Designing a binder against a thioesterase face centred on Arg127

Arg127 is the residue to look at first on this site. It sits at the start of a target helix, with Arg130 and Lys135 further along and Arg138 beyond them, so this end of the surface is strongly positive. Beside it run strands that offer something quite different: Val70, Phe121 and Val123 form a greasy patch, with Arg96 and Arg99 at its edge. Past Pro98, a loop carries Met1 and Asp3. A binder here has to satisfy charge and grease side by side.

The target is a bacterial thioesterase, a member of a broad group of enzymes that cut thioester bonds. The sequence may be one domain of a longer protein.

Target sequence: MKDTLAPGLKHSFAYKVPATKTVPHLYEESPELQAMPEVFATAFMIGLMEWTCVQLLAPHLDEGEGSVGVHVDVSHTAATPPGLTVTVEAECIEVRGPRAKFRLRAHDGVDEIGAGIHDRFIVAWNRFERGLAPKRDRSLDARPDKSFEEAPA

The binder is an 89-residue minibinder that meets the target mainly through its second and third helices and the loop after the second. Acidic residues (Glu24, Asp25, Asp28, Asp37, Asp39, Asp42, Glu54) face the target's arginines. Phe31, Tyr32, Ile35 and Leu36 cover the greasy patch, while Tyr59, Tyr62, Lys65, Asn66, Arg69 and Arg72 reach towards Pro98 and the Met1 loop.

Starting binder sequence: QKLSEEELYDLLAEYSRDLGFSEEDVEDVWFYLRILDADIGDLDYEEFLDAMQEVVEEYLYYARKNERRRRRESDDDSDDSKRRRFLFV

Folding the sequences together gives this model.
Amino acid sequence: MKDTLAPGLKHSFAYKVPATKTVPHLYEESPELQAMPEVFATAFMIGLMEWTCVQLLAPHLDEGEGSVGVHVDVSHTAATPPGLTVTVEAECIEVRGPRAKFRLRAHDGVDEIGAGIHDRFIVAWNRFERGLAPKRDRSLDARPDKSFEEAPA
Amino acid sequence: QKLSEEELYDLLAEYSRDLGFSEEDVEDVWFYLRILDADIGDLDYEEFLDAMQEVVEEYLYYARKNERRRRRESDDDSDDSKRRRFLFV
């Protein structure tokens, strides 16, 4: 990471909510979620908050670096129908080793809809992929042709 | 010989404390190791020691960059000489 990554960095990102980022679209296999109102899902708001932090970090990372999310402590406090624009405001409030902490706020132009804390670790992607490879290889090796429930996990 | 997760943590914690890491940093180093090595339980003892040392050194690299930045910012913030001694402990 660059030495310009410091507490006090801020970023704002605006995103028009599409119908595909509503609660019924979280899991296509879930009849329970599909029966719910078409409002911006909490999981997609969290994803938008993560994306905003990724954008904040980008100019302060070295080539081949990225970040992975490791903690989310946020509230979702108002519903947003599709078609409204959600704005996320992120501030980096702490940097400790490779760990960055962000304060987040989101609004939809009518209400504040979310706020909280998110933490990310800075990683070199080549190092991250090296450590993931054994787990990925187990997934490939676990494809035996048993016809019962031994479908790959 | 496989070590338990607790025994692996204790090895990492001892190594990190010998380098002067705070307890908060020790917890973050352990978390960083688990992020970077998705399958630490299958490493043999020597493989684990190598992975642990690599991750601790990478953590320390980032921690030293943060300290260097704090010193530069303290020099720019002309009235706060009290902060010139920021070091990891």

Everything below is computed, structures and outcomes alike: each verdict comes from a structure prediction model's score for the interface, and nothing was measured in an assay. Each trial is compared with the parent sequence, meaning the best design so far.

The first trial is E58K, on the binder's third helix. Once it is made, the binder is predicted to grip the target about as tightly as the parent sequence does. Glu58 only grazes the target's Arg127, and Lys58 has no steady contact at all. Asp28 and Ile35 also lose their packing on Phe121. A lysine near an arginine should be unfavourable, but Glu58 was contributing little, which may be why the swap costs so little. The parent sequence stays as it was.

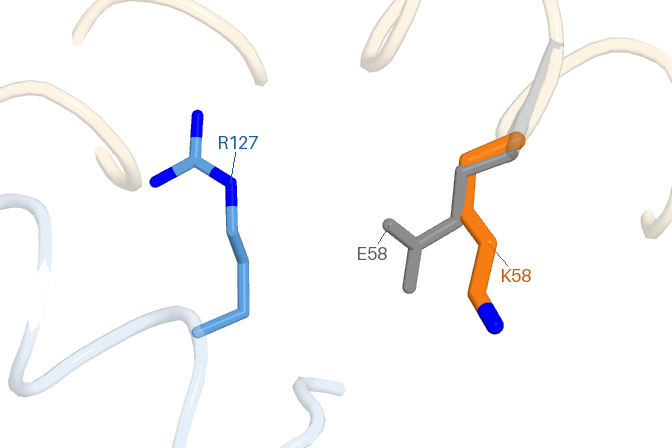
E58K on the binder, with the old side chain in gray, the new one in orange and the target's Arg127 in blue. These views use one predicted model apiece and draw its polar contacts as dashes; the discussion ignores those that don't recur across predictions.

Next comes F31L, on the second helix, over the greasy patch. Relative to the parent sequence, it is likely beneficial for binding the target, by the model's prediction. Phe31 packs on the target's Val70 and Phe121, and Leu31 packs on the same two residues. The contact list therefore doesn't explain the gain. One possibility is that the smaller, more flexible leucine simply fits better there. F31L is carried forward, and the parent sequence now has Leu31.

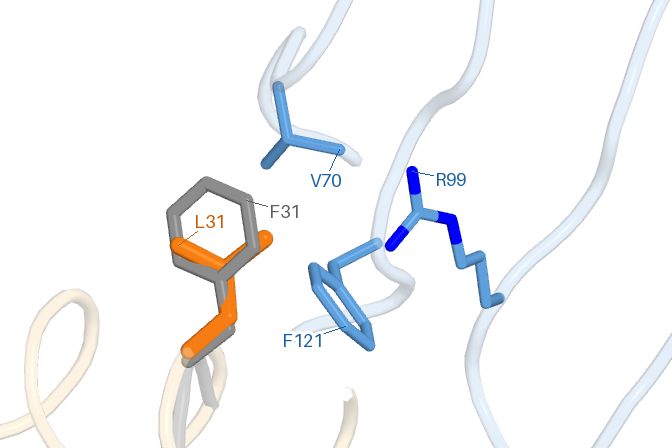
F31L, shown with the target's Val70, Arg99 and Phe121.

D42E lengthens an acidic side chain in the loop after the second helix. It appears to have no effect on predicted binding to the target. Asp42 makes a salt bridge with the target's Arg138, whereas Glu42 only brushes it. The charge is unchanged, and Asp39 also pairs with Arg138 in the starting design, so this one salt bridge may matter little. Asp42 stays.

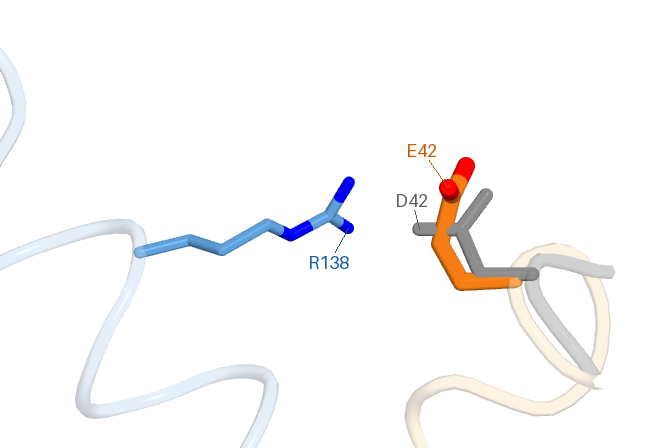
D42E, shown with the target's Arg138.

K65I replaces a charged residue with a greasy one on the third helix, by the Met1 loop. If it is introduced into the binder, predicted binding to the target will improve. Lys65 hydrogen-bonds to the backbone of the target's Met1, while Ile65 packs on Met1 and Asp3. Arg69 also gains a hydrogen bond to the backbone of Leu5. A likely reason is that a nonpolar side chain suits the nonpolar Met1 better than a lysine does. K65I joins F31L in the parent sequence.

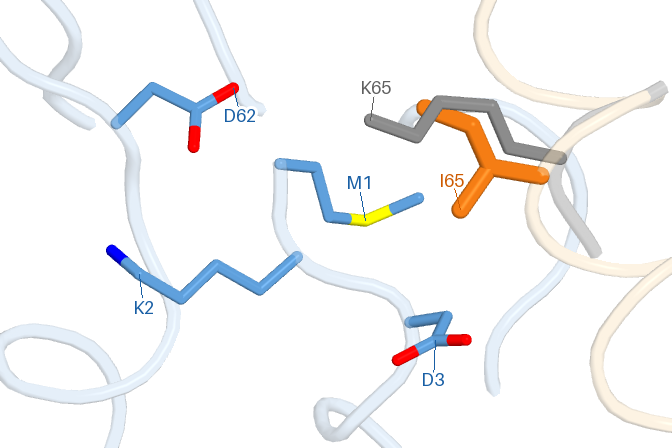
K65I, shown with the target's Met1, Lys2, Asp3 and Asp62.

Y32W enlarges an aromatic residue on the second helix. Once it is made, the binder is predicted to grip the target more loosely than the parent sequence does. Both side chains pack on the target's Pro98 and Phe121, but only Tyr32 also hydrogen-bonds to the backbone of Ile122. The loss of that bond is the probable reason, since the aromatic packing survives. Tyr32 is kept.

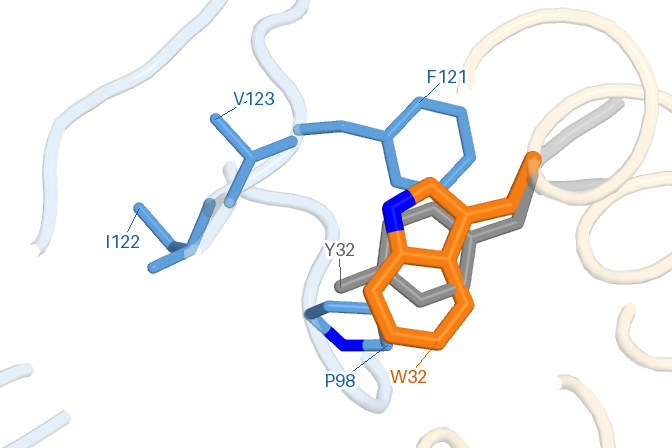
Y32W, shown with the target's Pro98, Phe121, Ile122 and Val123.

E46D shortens an acidic side chain on the third helix. Relative to the parent sequence, it is likely neutral for binding the target, as the model sees it. Neither Glu46 nor Asp46 has a steady contact with the target, and the charge is the same, so there is little here for the interface to notice. Glu46 stays.

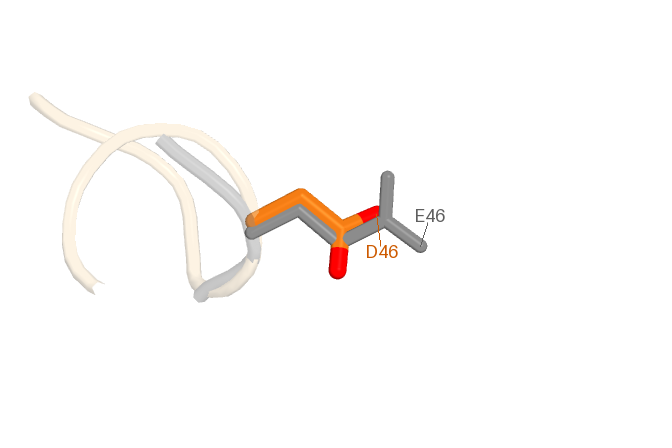
E46D, at a position with no target residue close enough to be drawn.

D25Y trades an acid for an aromatic ring on the second helix. It appears to have no effect on predicted binding to the target. Asp25 makes a salt bridge with the target's Arg96, and Tyr25 packs on that same arginine instead. An arginine side chain can accept either kind of partner, and Glu24 and Asp28 are also acids close to Arg96, which may cushion the loss of charge. Asp25 remains.

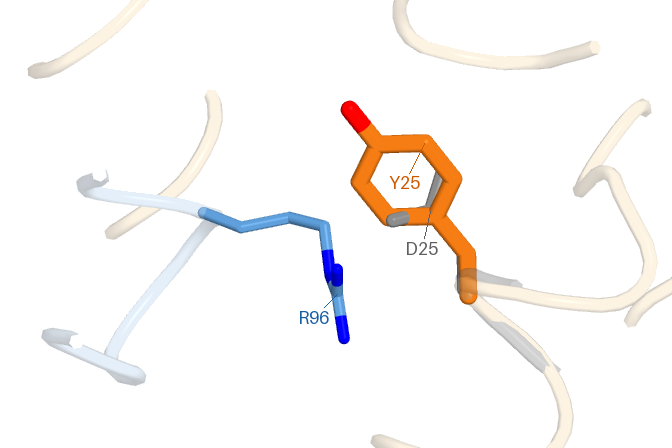
D25Y, shown with the target's Arg96.

E54D shortens an acid on the third helix, facing the target's arginine helix. If it is introduced into the binder, predicted binding to the target will stay about the same. Glu54 makes salt bridges with both Arg127 and Arg130, while Asp54 keeps only the one with Arg127. Leu36 gains packing on Phe128, which may offset the loss. The parent sequence keeps Glu54.

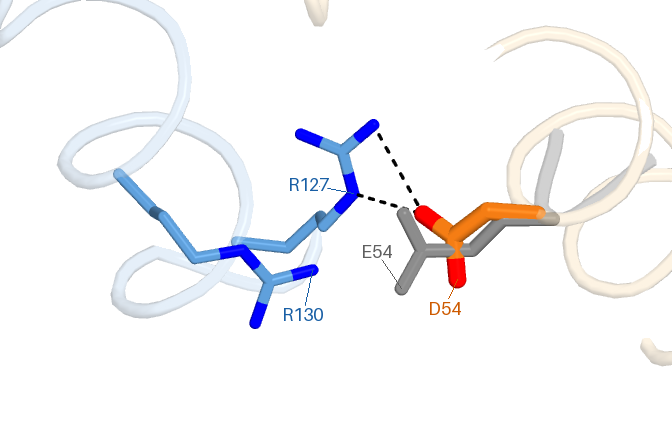
E54D, shown with the target's Arg127 and Arg130.

D37N removes a charge from the loop after the second helix. Once it is made, the binder is predicted to grip the target about as tightly as the parent sequence does. Asp37 makes a salt bridge with the target's Arg127. Asn37, being neutral, cannot, and makes only slight contact with Arg127 and Gly131. Glu54 now packs on Arg127 too, so that arginine is still engaged, perhaps enough to make up the difference. Asp37 stays.

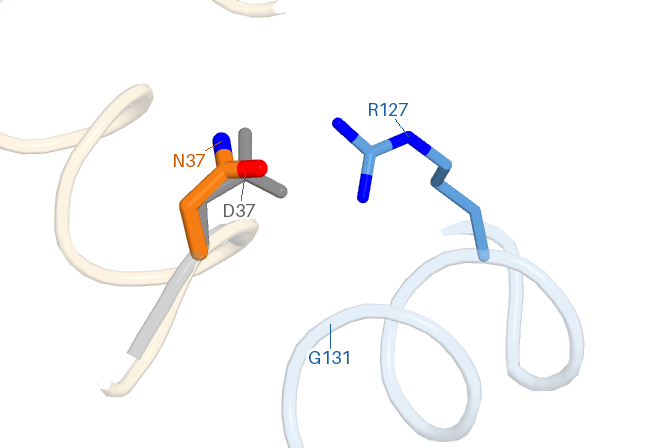
D37N, shown with the target's Arg127 and Gly131.

E54M returns to position 54, this time removing the charge. Relative to the parent sequence, the model rates it as likely neutral for binding the target. Both of Glu54's salt bridges go, and Met54 packs on Arg127 instead. Leu36 again gains packing on Phe128. Contact with the long carbon chain of an arginine may stand in for the lost charge pairing. Glu54 is kept.

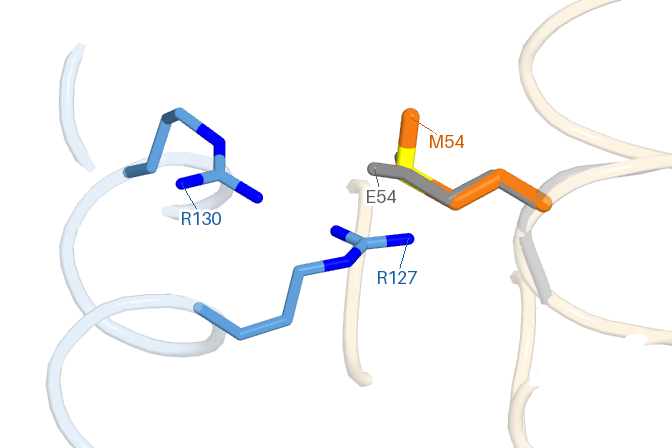
E54M, shown with the target's Arg127 and Arg130.

D42Y puts an aromatic ring in the loop position that pairs with Arg138. It appears to have no effect on predicted binding to the target. Asp42's salt bridge with Arg138 is replaced by Tyr42 packing on the same residue. As with D42E, losing the salt bridge brings no visible penalty, which suggests that the interface does not lean heavily on it. Asp42 stays.

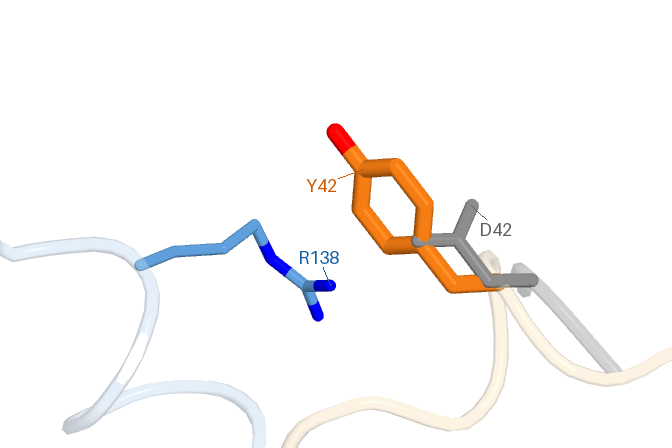
D42Y, shown with the target's Arg138.

L36A cuts back a greasy side chain at the end of the second helix. If it is introduced into the binder, predicted binding to the target will weaken. Leu36 packs on the target's Val123 and Arg127, and its backbone hydrogen-bonds to Arg127. Ala36 has only faint contact with Arg127 and Gly131. Ile35 gains packing on Val68, but Ala38 loses its packing on Leu132. Alanine is probably too small to fill the space. Leu36 is kept.

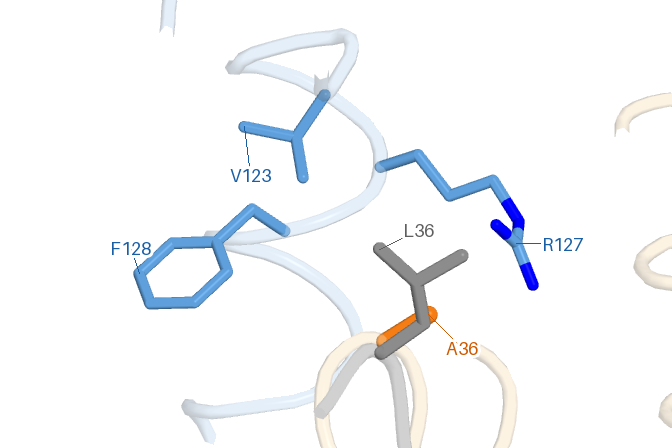
L36A, shown with the target's Val123, Arg127 and Phe128.

I35V trims the neighbouring greasy residue by one carbon. Once it is made, the binder is predicted to grip the target about as tightly as the parent sequence does. Ile35 packs on the target's Val70, Phe121 and Phe128, while Val35 keeps only Phe128. Glu54 gains packing on Arg127. Valine is still nonpolar and only slightly smaller, which may be why the change is tolerated. Ile35 stays.

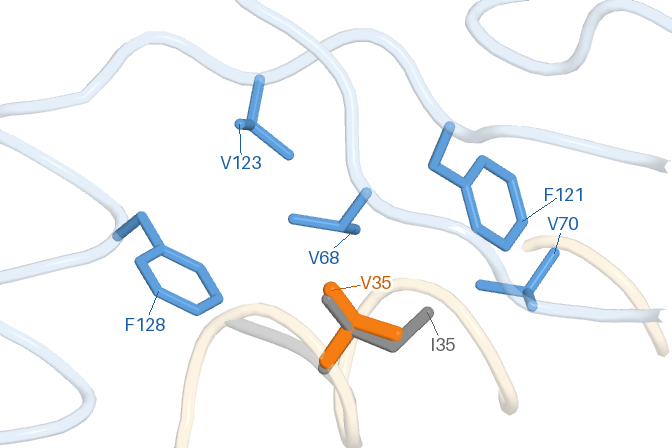
I35V, shown with the target's Val68, Val70, Phe121, Val123 and Phe128.

L36W goes the other way from L36A, to a much larger side chain. Relative to the parent sequence, it is likely detrimental to binding the target, again as a prediction. Trp36 still packs on Arg127, but the packing on Val123 and the backbone hydrogen bond to Arg127 are gone. Ile35 gains packing on Val68. Tryptophan is probably too bulky for a place that leucine fills well. Leu36 stays.

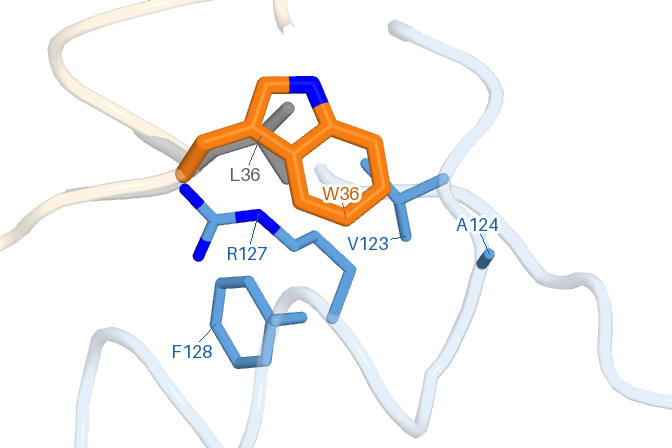
L36W, shown with the target's Val123, Ala124, Arg127 and Phe128.

E54F places an aromatic ring opposite the arginine helix. It appears to have no effect on predicted binding to the target. Phe54 gives up the salt bridges with Arg127 and Arg130 and packs on Arg127. Leu36 gains packing on Phe128, while Ala38 loses its packing on Leu132. Like Met54, Phe54 may replace charge pairing with nonpolar contact. Glu54 is kept.

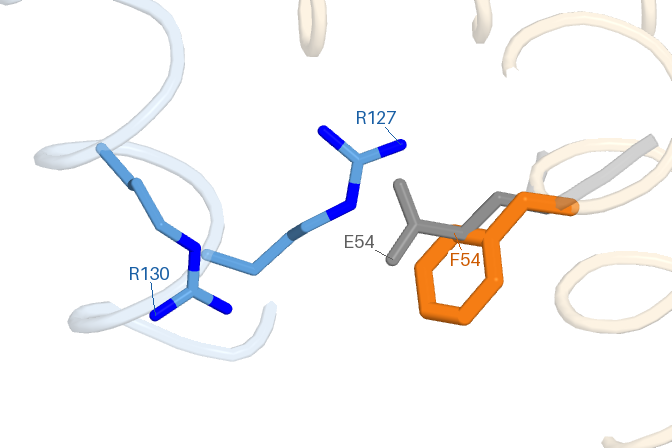
E54F, shown with the target's Arg127 and Arg130.

E58D shortens the acid at position 58. If it is introduced into the binder, predicted binding to the target will stay about the same. In the current parent sequence Glu58 packs on the target's Arg127, and Asp58 forms a salt bridge with it instead. Glu54 also gains packing on Arg127. With other acids already around this arginine, one more salt bridge may add little. Glu58 stays.

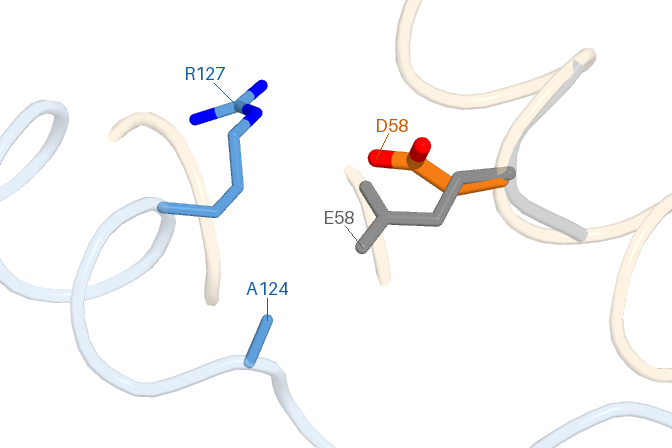
E58D, shown with the target's Ala124 and Arg127.

The best design is therefore the starting binder with F31L and K65I. It is predicted to bind far better than the start, and its modelled interface is confident, though whether it really binds is unknown.

Final binder sequence: QKLSEEELYDLLAEYSRDLGFSEEDVEDVWLYLRILDADIGDLDYEEFLDAMQEVVEEYLYYARINERRRRRESDDDSDDSKRRRFLFV

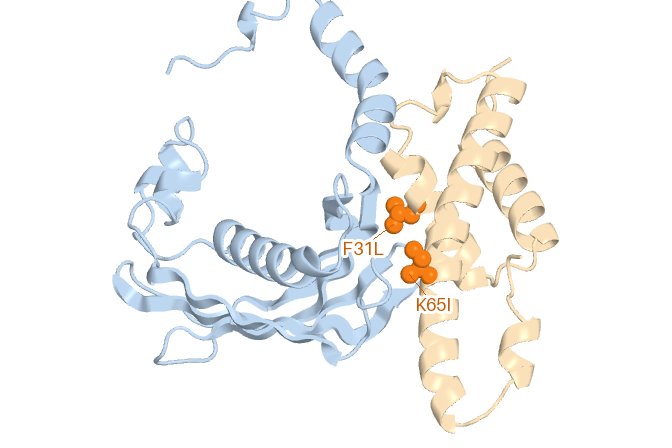
The whole final complex, with the target in pale blue, the binder in pale orange and the side chains that differ from the start as orange spheres.

What does this target want from a binder? The predictions favor a snug nonpolar strip along the second helix. Position 36 needs leucine, since both a smaller and a larger side chain are predicted to weaken binding. Position 31 prefers leucine to phenylalanine, and position 35 accepts isoleucine or valine. Position 32 wants tyrosine, which pairs an aromatic ring with a hydrogen bond to the backbone of Ile122; avoid tryptophan there. Near Met1, position 65 favors a nonpolar side chain such as isoleucine over lysine.

Acids suit the arginines, but no single one that was tried proves essential. Positions 25, 37, 42, 54 and 58 all tolerate change, and at 25, 42 and 54 packing on the arginine seems an adequate substitute for a salt bridge. Those were single changes, so they don't show that several acids could go at once. Tyr59, Tyr62, Asn66, Arg69 and Arg72 also touch the target but were never varied, so their importance remains an open question.